Tuning a nanobody against a DUF3006 protein

The target, a DUF3006 domain-containing protein from Lachnospiraceae: MNIAEGTMAVIDRIEDGIVTVELEDETIVHWKKEEMPEGIKEGYVLCYQKGQWVIDMAAYEKRKREIEEMLFDFFD

The starting nanobody: QVQLQESGGGSVQAGGSLKLSCAASGRRLRRFTIGWFRQAPGQDREFVATIAINGGTYYADSVKGRFTISRDNAKNTGYLQMNSLKPEDTAVYYCAARALAIRDSGEYKDYWGQGTQVTVSS

Predicted structure:
Amino acid sequence: MNIAEGTMAVIDRIEDGIVTVELEDETIVHWKKEEMPEGIKEGYVLCYQKGQWVIDMAAYEKRKREIEEMLFDFFD
Amino acid sequence: QVQLQESGGGSVQAGGSLKLSCAASGRRLRRFTIGWFRQAPGQDREFVATIAINGGTYYADSVKGRFTISRDNAKNTGYLQMNSLKPEDTAVYYCAARALAIRDSGEYKDYWGQGTQVTVSS
């Protein structure tokens, strides 16, 4: 798998030592947990830098807030 | 990238019940807000119900108390339980899924099913 520098992704699932990740282009990929940074959780946002995934907590928290705002669009 | 297929529609007499299903393939629904919309002939599409990623539910006033939206993330399926059906509920019901884009903050991607007919007789 060739992942471009700066690619963003979201963790979909962590199960049985496998981390399922959704890339920004909606591709689903699987990685071994040992290839991931420490402290990952479902819903975290990652950025690919210099051959490894890095957690982006600011992006995660911003995304969490935007998801709450998304509900109101269905009422219009 | 995600495919939605509605099922469970049909004909029922007033006062009856139906349960609609929205099966997803391609991507997991747990990352989507799921909504149900309906459109009667000659009418604009109208909002029916939505279930947020965090589990919060919202209903149109016309269905509140009669319809229940839910989801089963393990089966990658959303549901709409419709009770106490009225002739006014007759419509094509559409499942919709909405996701927040990962890179472009504030941008949504919407996916729609093909619809399922619900007909309620007097």

The target site combines an acidic patch, including Asp12, Glu22 and Glu26, with a helix around Arg63 and Ile67 and a hydrophobic loop beginning at Met70. All structures and binding effects here are computed, not measured. Numbering is sequential along each chain, without an antibody scheme. Substitutions are always in the nanobody, and each step is compared with the baseline, the best design so far.

We begin with leucine 100 to tryptophan and serine 105 to tyrosine, both in CDR3. The leucine rests on target Arg63, Glu66 and Ile67, and the serine hydrogen-bonds to Glu66. The pair is predicted to weaken binding. No reliable pose emerges, perhaps because the rings crowd the helix.

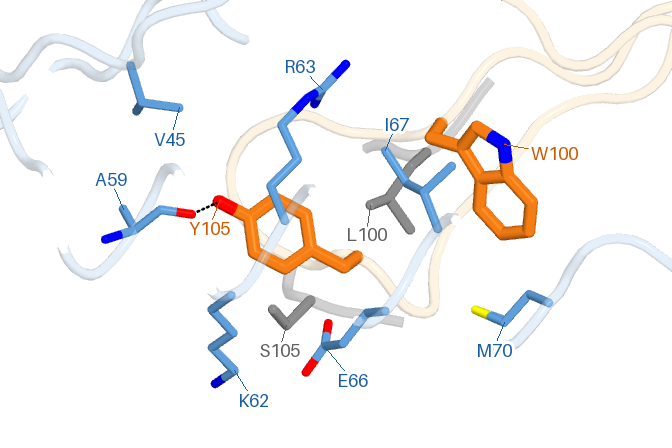
Leucine 100 to tryptophan and serine 105 to tyrosine near target Arg63, Glu66 and Ile67, with old side chains gray, new ones orange and target residues blue. These views use one predicted model apiece and draw its polar contacts as dashes; the text follows the consensus of the predictions, so the two can differ.

In CDR1 come arginine 31 to tryptophan and threonine 33 to valine. The arginine forms a salt bridge with target Asp12, while the threonine grazes Met70. Binding is predicted to strengthen greatly, and this becomes the baseline. Trp31 hydrogen-bonds to the target's Asp12 backbone and lies against Glu42 and Gly43, while Val33 meets Met70, Leu71 and Phe72. Nanobody Arg27 takes over the salt bridge, so the design probably buries more surface without sacrificing charge pairing.

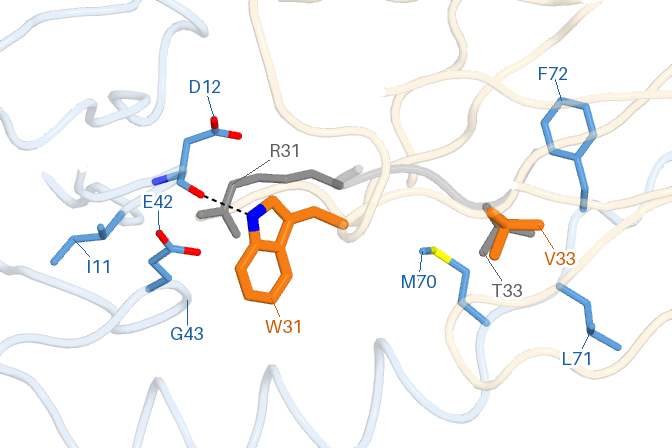
Arginine 31 to tryptophan and threonine 33 to valine near target Asp12, Glu42 and Met70.

Next are isoleucine 53 to phenylalanine, in CDR2, and leucine 100 to valine. Both original residues touch target Ile67. The step is predicted to impair binding severely. Phe53 reaches target Glu68, but Val100 gives up side-chain packing on Arg63 and meets Met70 instead. Valine may be too short, though the phenylalanine could also be responsible.

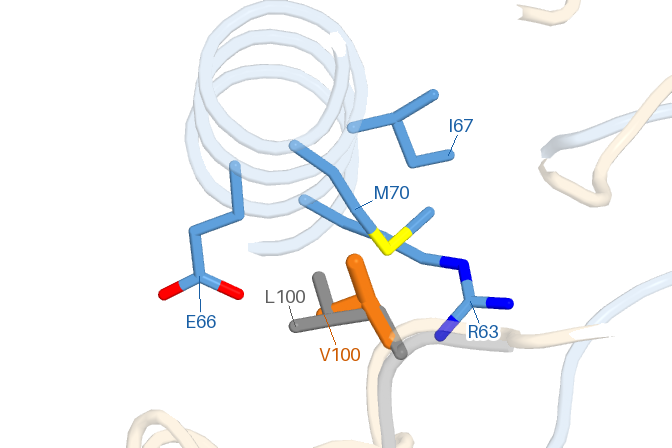
Leucine 100 to valine beside target Arg63, Glu66, Ile67 and Met70.

Alanine 97 to proline comes with tyrosine 108 to aspartate, in CDR3. The alanine brushes target Phe72, and the tyrosine leans on Met70. This is predicted to be highly deleterious, and the model finds no dependable pose. Proline may distort the base of the loop, and aspartate is a poor partner for methionine.

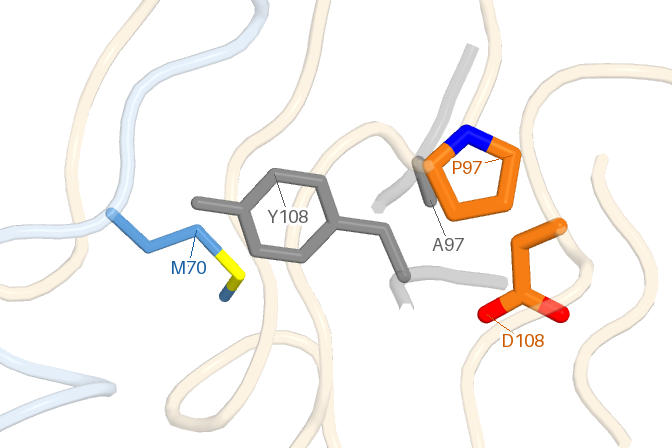
Alanine 97 to proline and tyrosine 108 to aspartate near target Met70, overlaid on the earlier design's pose.

The following step takes arginine 28 to glutamine and arginine 98 to methionine. The former, in CDR1, touches target Asp12 and Arg13 and pairs with Glu15; the latter, in CDR3, lies against Phe72. Together they are predicted to weaken binding. Gln28 keeps a backbone hydrogen bond to target Asp12 but loses the salt bridge, and Met98 shifts to Phe74. Removing positive charge near an acidic target may be the cost.

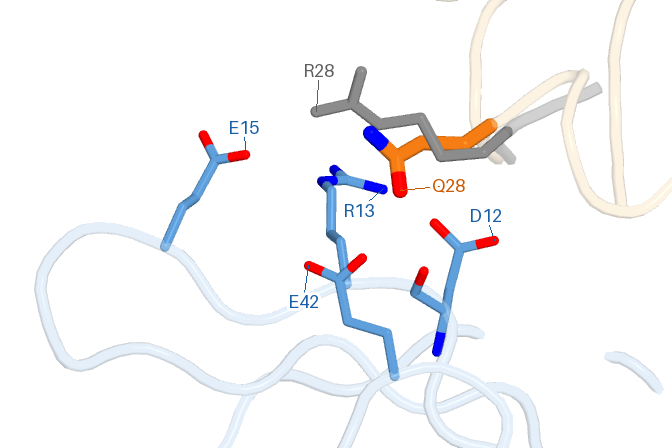
Arginine 28 to glutamine near target Asp12, Arg13 and Glu15.

Arginine 28 to serine is then paired with isoleucine 53 to valine, changing the partners of target Glu15 and Ile67. The predicted effect is neutral, so the baseline stays. Ser28 retains the backbone bond to target Asp12, and Val53 still reaches Ile67. The salt bridge looks dispensable, which casts suspicion on Met98 in the previous step.

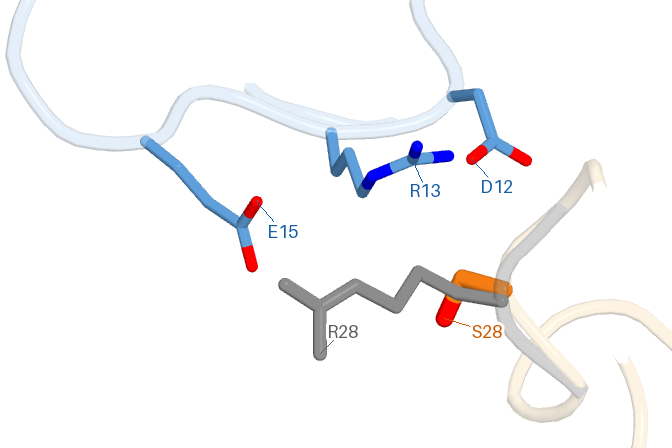
Arginine 28 to serine near target Asp12, Arg13 and Glu15.

Isoleucine 53 to methionine and leucine 100 to lysine both alter residues resting on the target helix at Ile67. They are predicted to impair binding. Met53 holds that contact, while Lys100 keeps its backbone bond to target Arg63 but stops packing against it. Lysine's charge may be unwelcome there, although the target's Glu66 is also close.

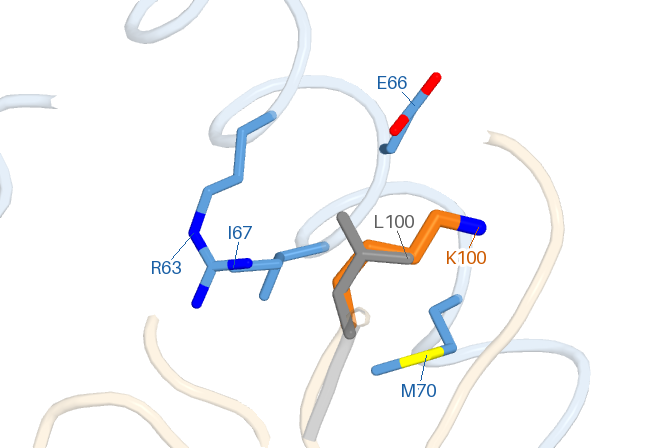
Leucine 100 to lysine beside target Arg63, Glu66 and Ile67.

Further along CDR3 are glycine 106 to serine and lysine 109 to glutamate. The glycine skims target Glu66, and the lysine touches Glu26. Binding is predicted to stay about the same, and neither is kept. Ser106 has no lasting contact, and Glu109 sits near the like charges of target Glu22 and Glu26. Water may screen that repulsion.

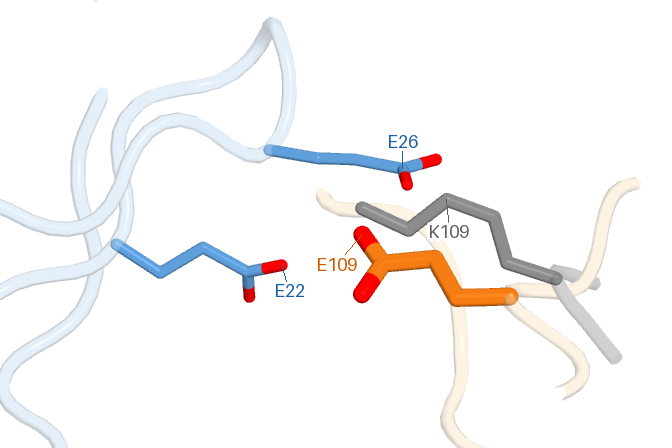
Lysine 109 to glutamate near target Glu22 and Glu26.

Glycine 35 to methionine, in CDR1, accompanies isoleucine 102 to lysine, in CDR3. The glycine has no stable target contact, whereas the isoleucine nestles among target Met8, Ala9, Val10, Glu22 and Glu24. Binding is predicted to weaken sharply. Met35 finds target Phe74, but Lys102 leaves its niche, and nanobody residues 100 and 101 lose their backbone bonds to Arg63. A charge in this partly hydrophobic spot probably dislodges the loop.

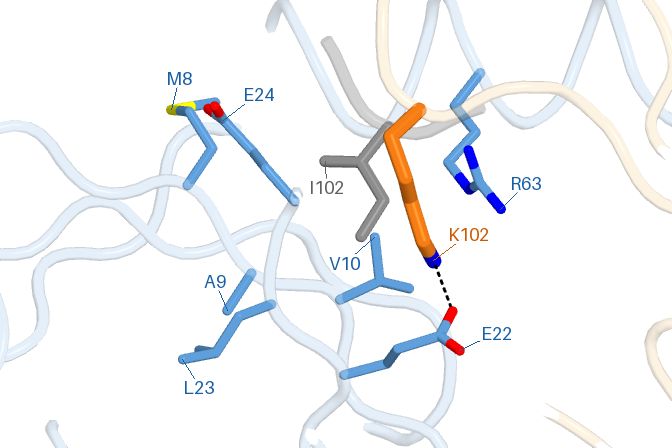
Isoleucine 102 to lysine near target Met8, Val10 and Glu24.

Then come tryptophan 31 to phenylalanine and tyrosine 108 to phenylalanine, where the old rings meet target Asp12, Glu42 and Gly43, and Met70, respectively. The pair is predicted to be strongly deleterious. Both new rings keep that packing, but position 31 loses its hydrogen bond to the target's Asp12 backbone, and nanobody Arg27 its salt bridge to Asp12. Tryptophan's ring NH or larger surface may matter, though Phe108 could contribute.

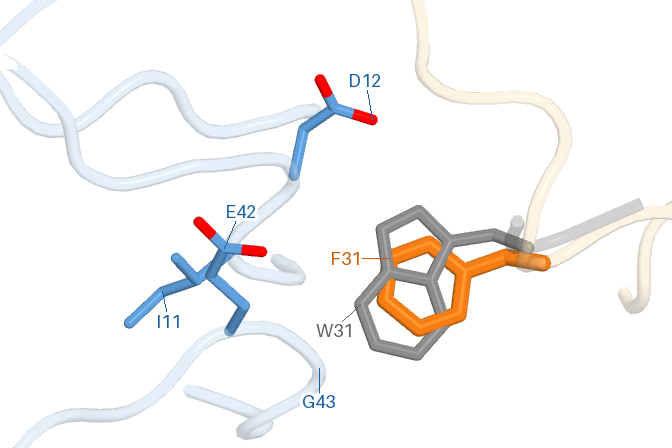
Tryptophan 31 to phenylalanine near target Asp12, Glu42 and Gly43.

Arginine 28 to serine returns, now with lysine 109 to arginine; the original residues touch target Glu15 and Glu26, respectively. This is predicted to be neutral and is not carried forward. Ser28 hydrogen-bonds to target Asp12, while Arg109 pairs with Glu26 and bonds to the Glu24 backbone. Position 109 seems to tolerate either charge.

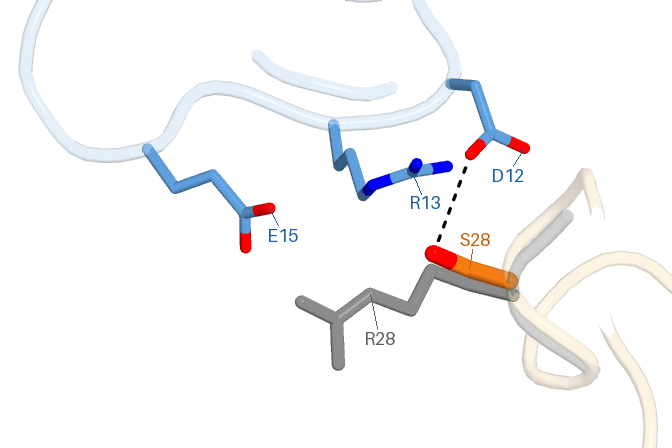
Arginine 28 to serine beside target Asp12, Arg13 and Glu15.

Next, alanine 97 to leucine joins isoleucine 102 to valine. The alanine only just reaches target Phe72, and the isoleucine fills the niche by Met8 and Val10. The combination is predicted to improve binding and becomes the baseline. Val102 keeps its predecessor's contacts and adds target Leu23, perhaps by settling deeper. Leu97 has no steady target contact, so any contribution is probably indirect, through loop shape.

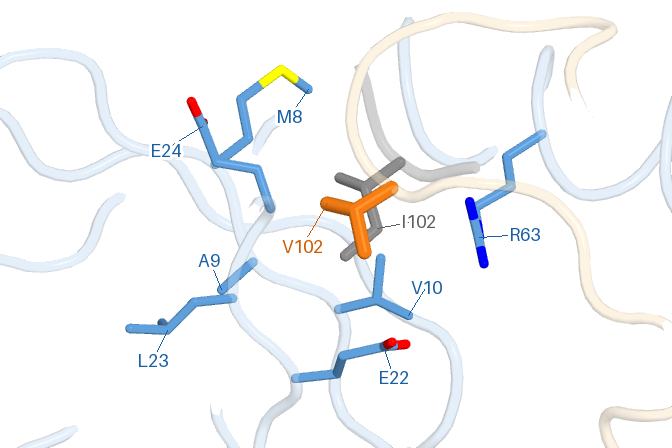
Isoleucine 102 to valine among target Met8, Val10, Glu22 and Leu23.

Arginine 30 to histidine, in CDR1, is tried with serine 105 to leucine. The arginine pairs with target Glu42, and the serine hydrogen-bonds to Lys62 and Glu66. A large loss of binding is predicted. Neither replacement keeps a stable hold on the target, so these polar links are lost with nothing in exchange, which likely explains the drop.

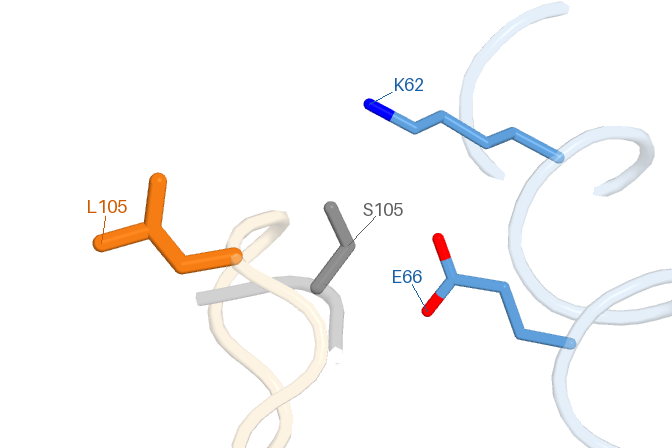
Serine 105 to leucine near target Lys62 and Glu66.

Also in CDR1 are arginine 27 to glycine and tryptophan 31 to glutamine. The arginine bridges target Asp12 and Glu22, and the tryptophan covers Glu42 and Gly43. The step is predicted to impair binding greatly. Gly27 lacks steady contacts, Gln31 moves to target Ile67, and nanobody Gly26 loses its backbone bond to Arg13. The loop appears to lose its grip on the acidic patch.

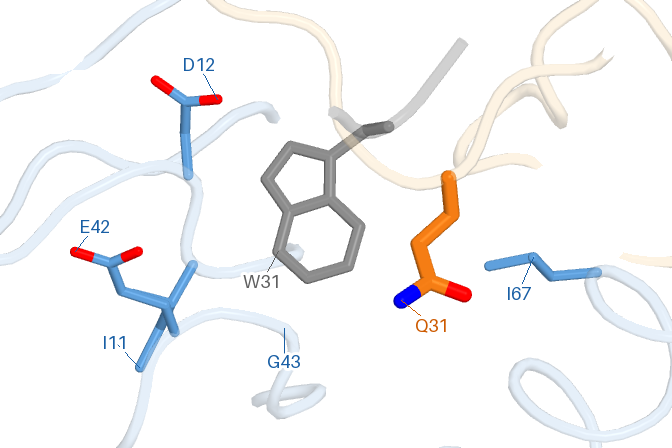
Tryptophan 31 to glutamine near target Asp12, Glu42, Gly43 and Ile67.

Valine 33 to threonine, a reversion, comes with alanine 52 to glycine in CDR2. The valine sits on target Met70 and Phe72, while the alanine grazes Met70 and Leu71. These substitutions are predicted to be beneficial and enter the baseline. Thr33 packs against all three and hydrogen-bonds to the Met70 backbone, possibly helped by room that Gly52 frees. Nanobody Trp31 now also reaches target Tyr60 and Lys64. Nanobody Arg30 loses its salt bridge, so that link seems inessential.

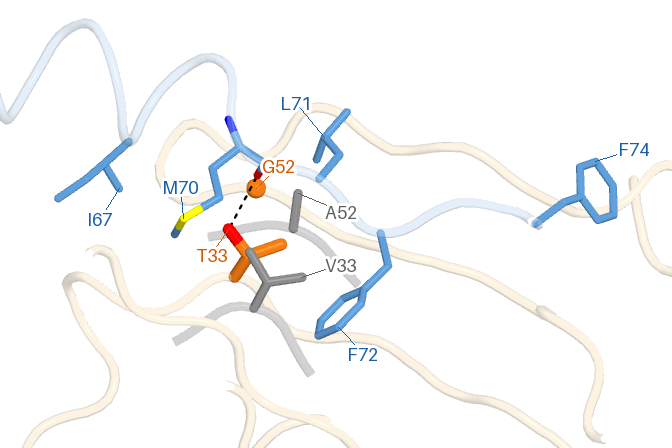
Valine 33 to threonine and alanine 52 to glycine near target Met70, Leu71 and Phe72.

Leucine 100 to isoleucine is combined with valine 102 to isoleucine. The leucine lies along target Arg63, Glu66 and Ile67, and the valine sits by Met8 and Val10. Binding is predicted to weaken substantially. Ile102 keeps the same neighbors, while Ile100 trades packing on target Arg63 for Met70, as valine did there. Branching next to the backbone may fit this helix poorly, although the larger residue at 102 may share the blame.

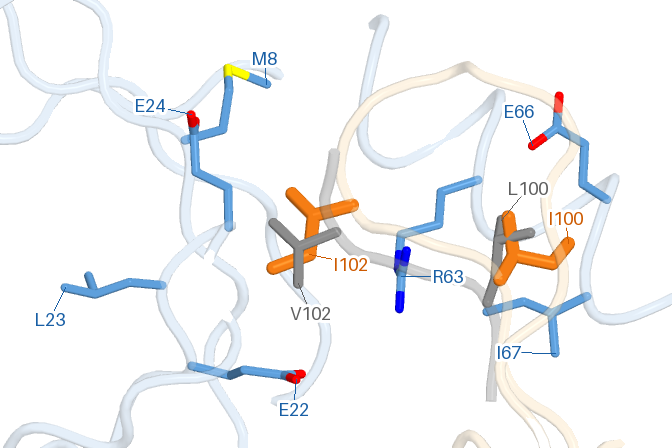
Leucine 100 to isoleucine and valine 102 to isoleucine near target Met8, Leu23, Arg63 and Ile67.

The best design overall carries Trp31, Gly52, Leu97 and Val102. It is predicted to bind far better than the starting nanobody, with a confidently modelled interface.

Its sequence: QVQLQESGGGSVQAGGSLKLSCAASGRRLRWFTIGWFRQAPGQDREFVATIGINGGTYYADSVKGRFTISRDNAKNTGYLQMNSLKPEDTAVYYCALRALAVRDSGEYKDYWGQGTQVTVSS

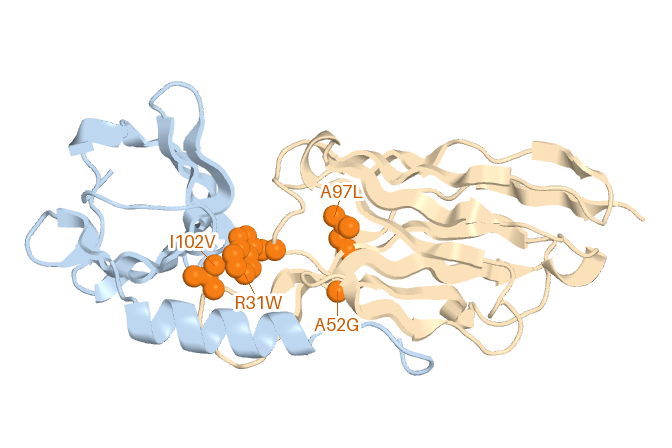
The final complex, with the target pale blue, the nanobody pale orange and side chains that differ from the start as orange spheres.

Because substitutions came in pairs, the lessons are inferences. In CDR1, the predictions favor a large tryptophan at 31 against target Glu42 and Gly43, and arginine at 27 to pair with Asp12 and Glu22. Against the target's Met70 to Phe72 loop, they favor threonine at 33, which both packs and hydrogen-bonds, together with glycine at 52, while keeping nanobody Arg98 and Tyr108.

In CDR3, they favor leucine at 100 along the target's Arg63 helix, and a compact hydrophobic valine at 102 by Met8 and Val10, paired with leucine at 97. Nanobody positions 28 and 109 look forgiving. The predictions argue against shrinking Trp31, replacing Leu100, putting lysine at 102 or placing bulky side chains at 105.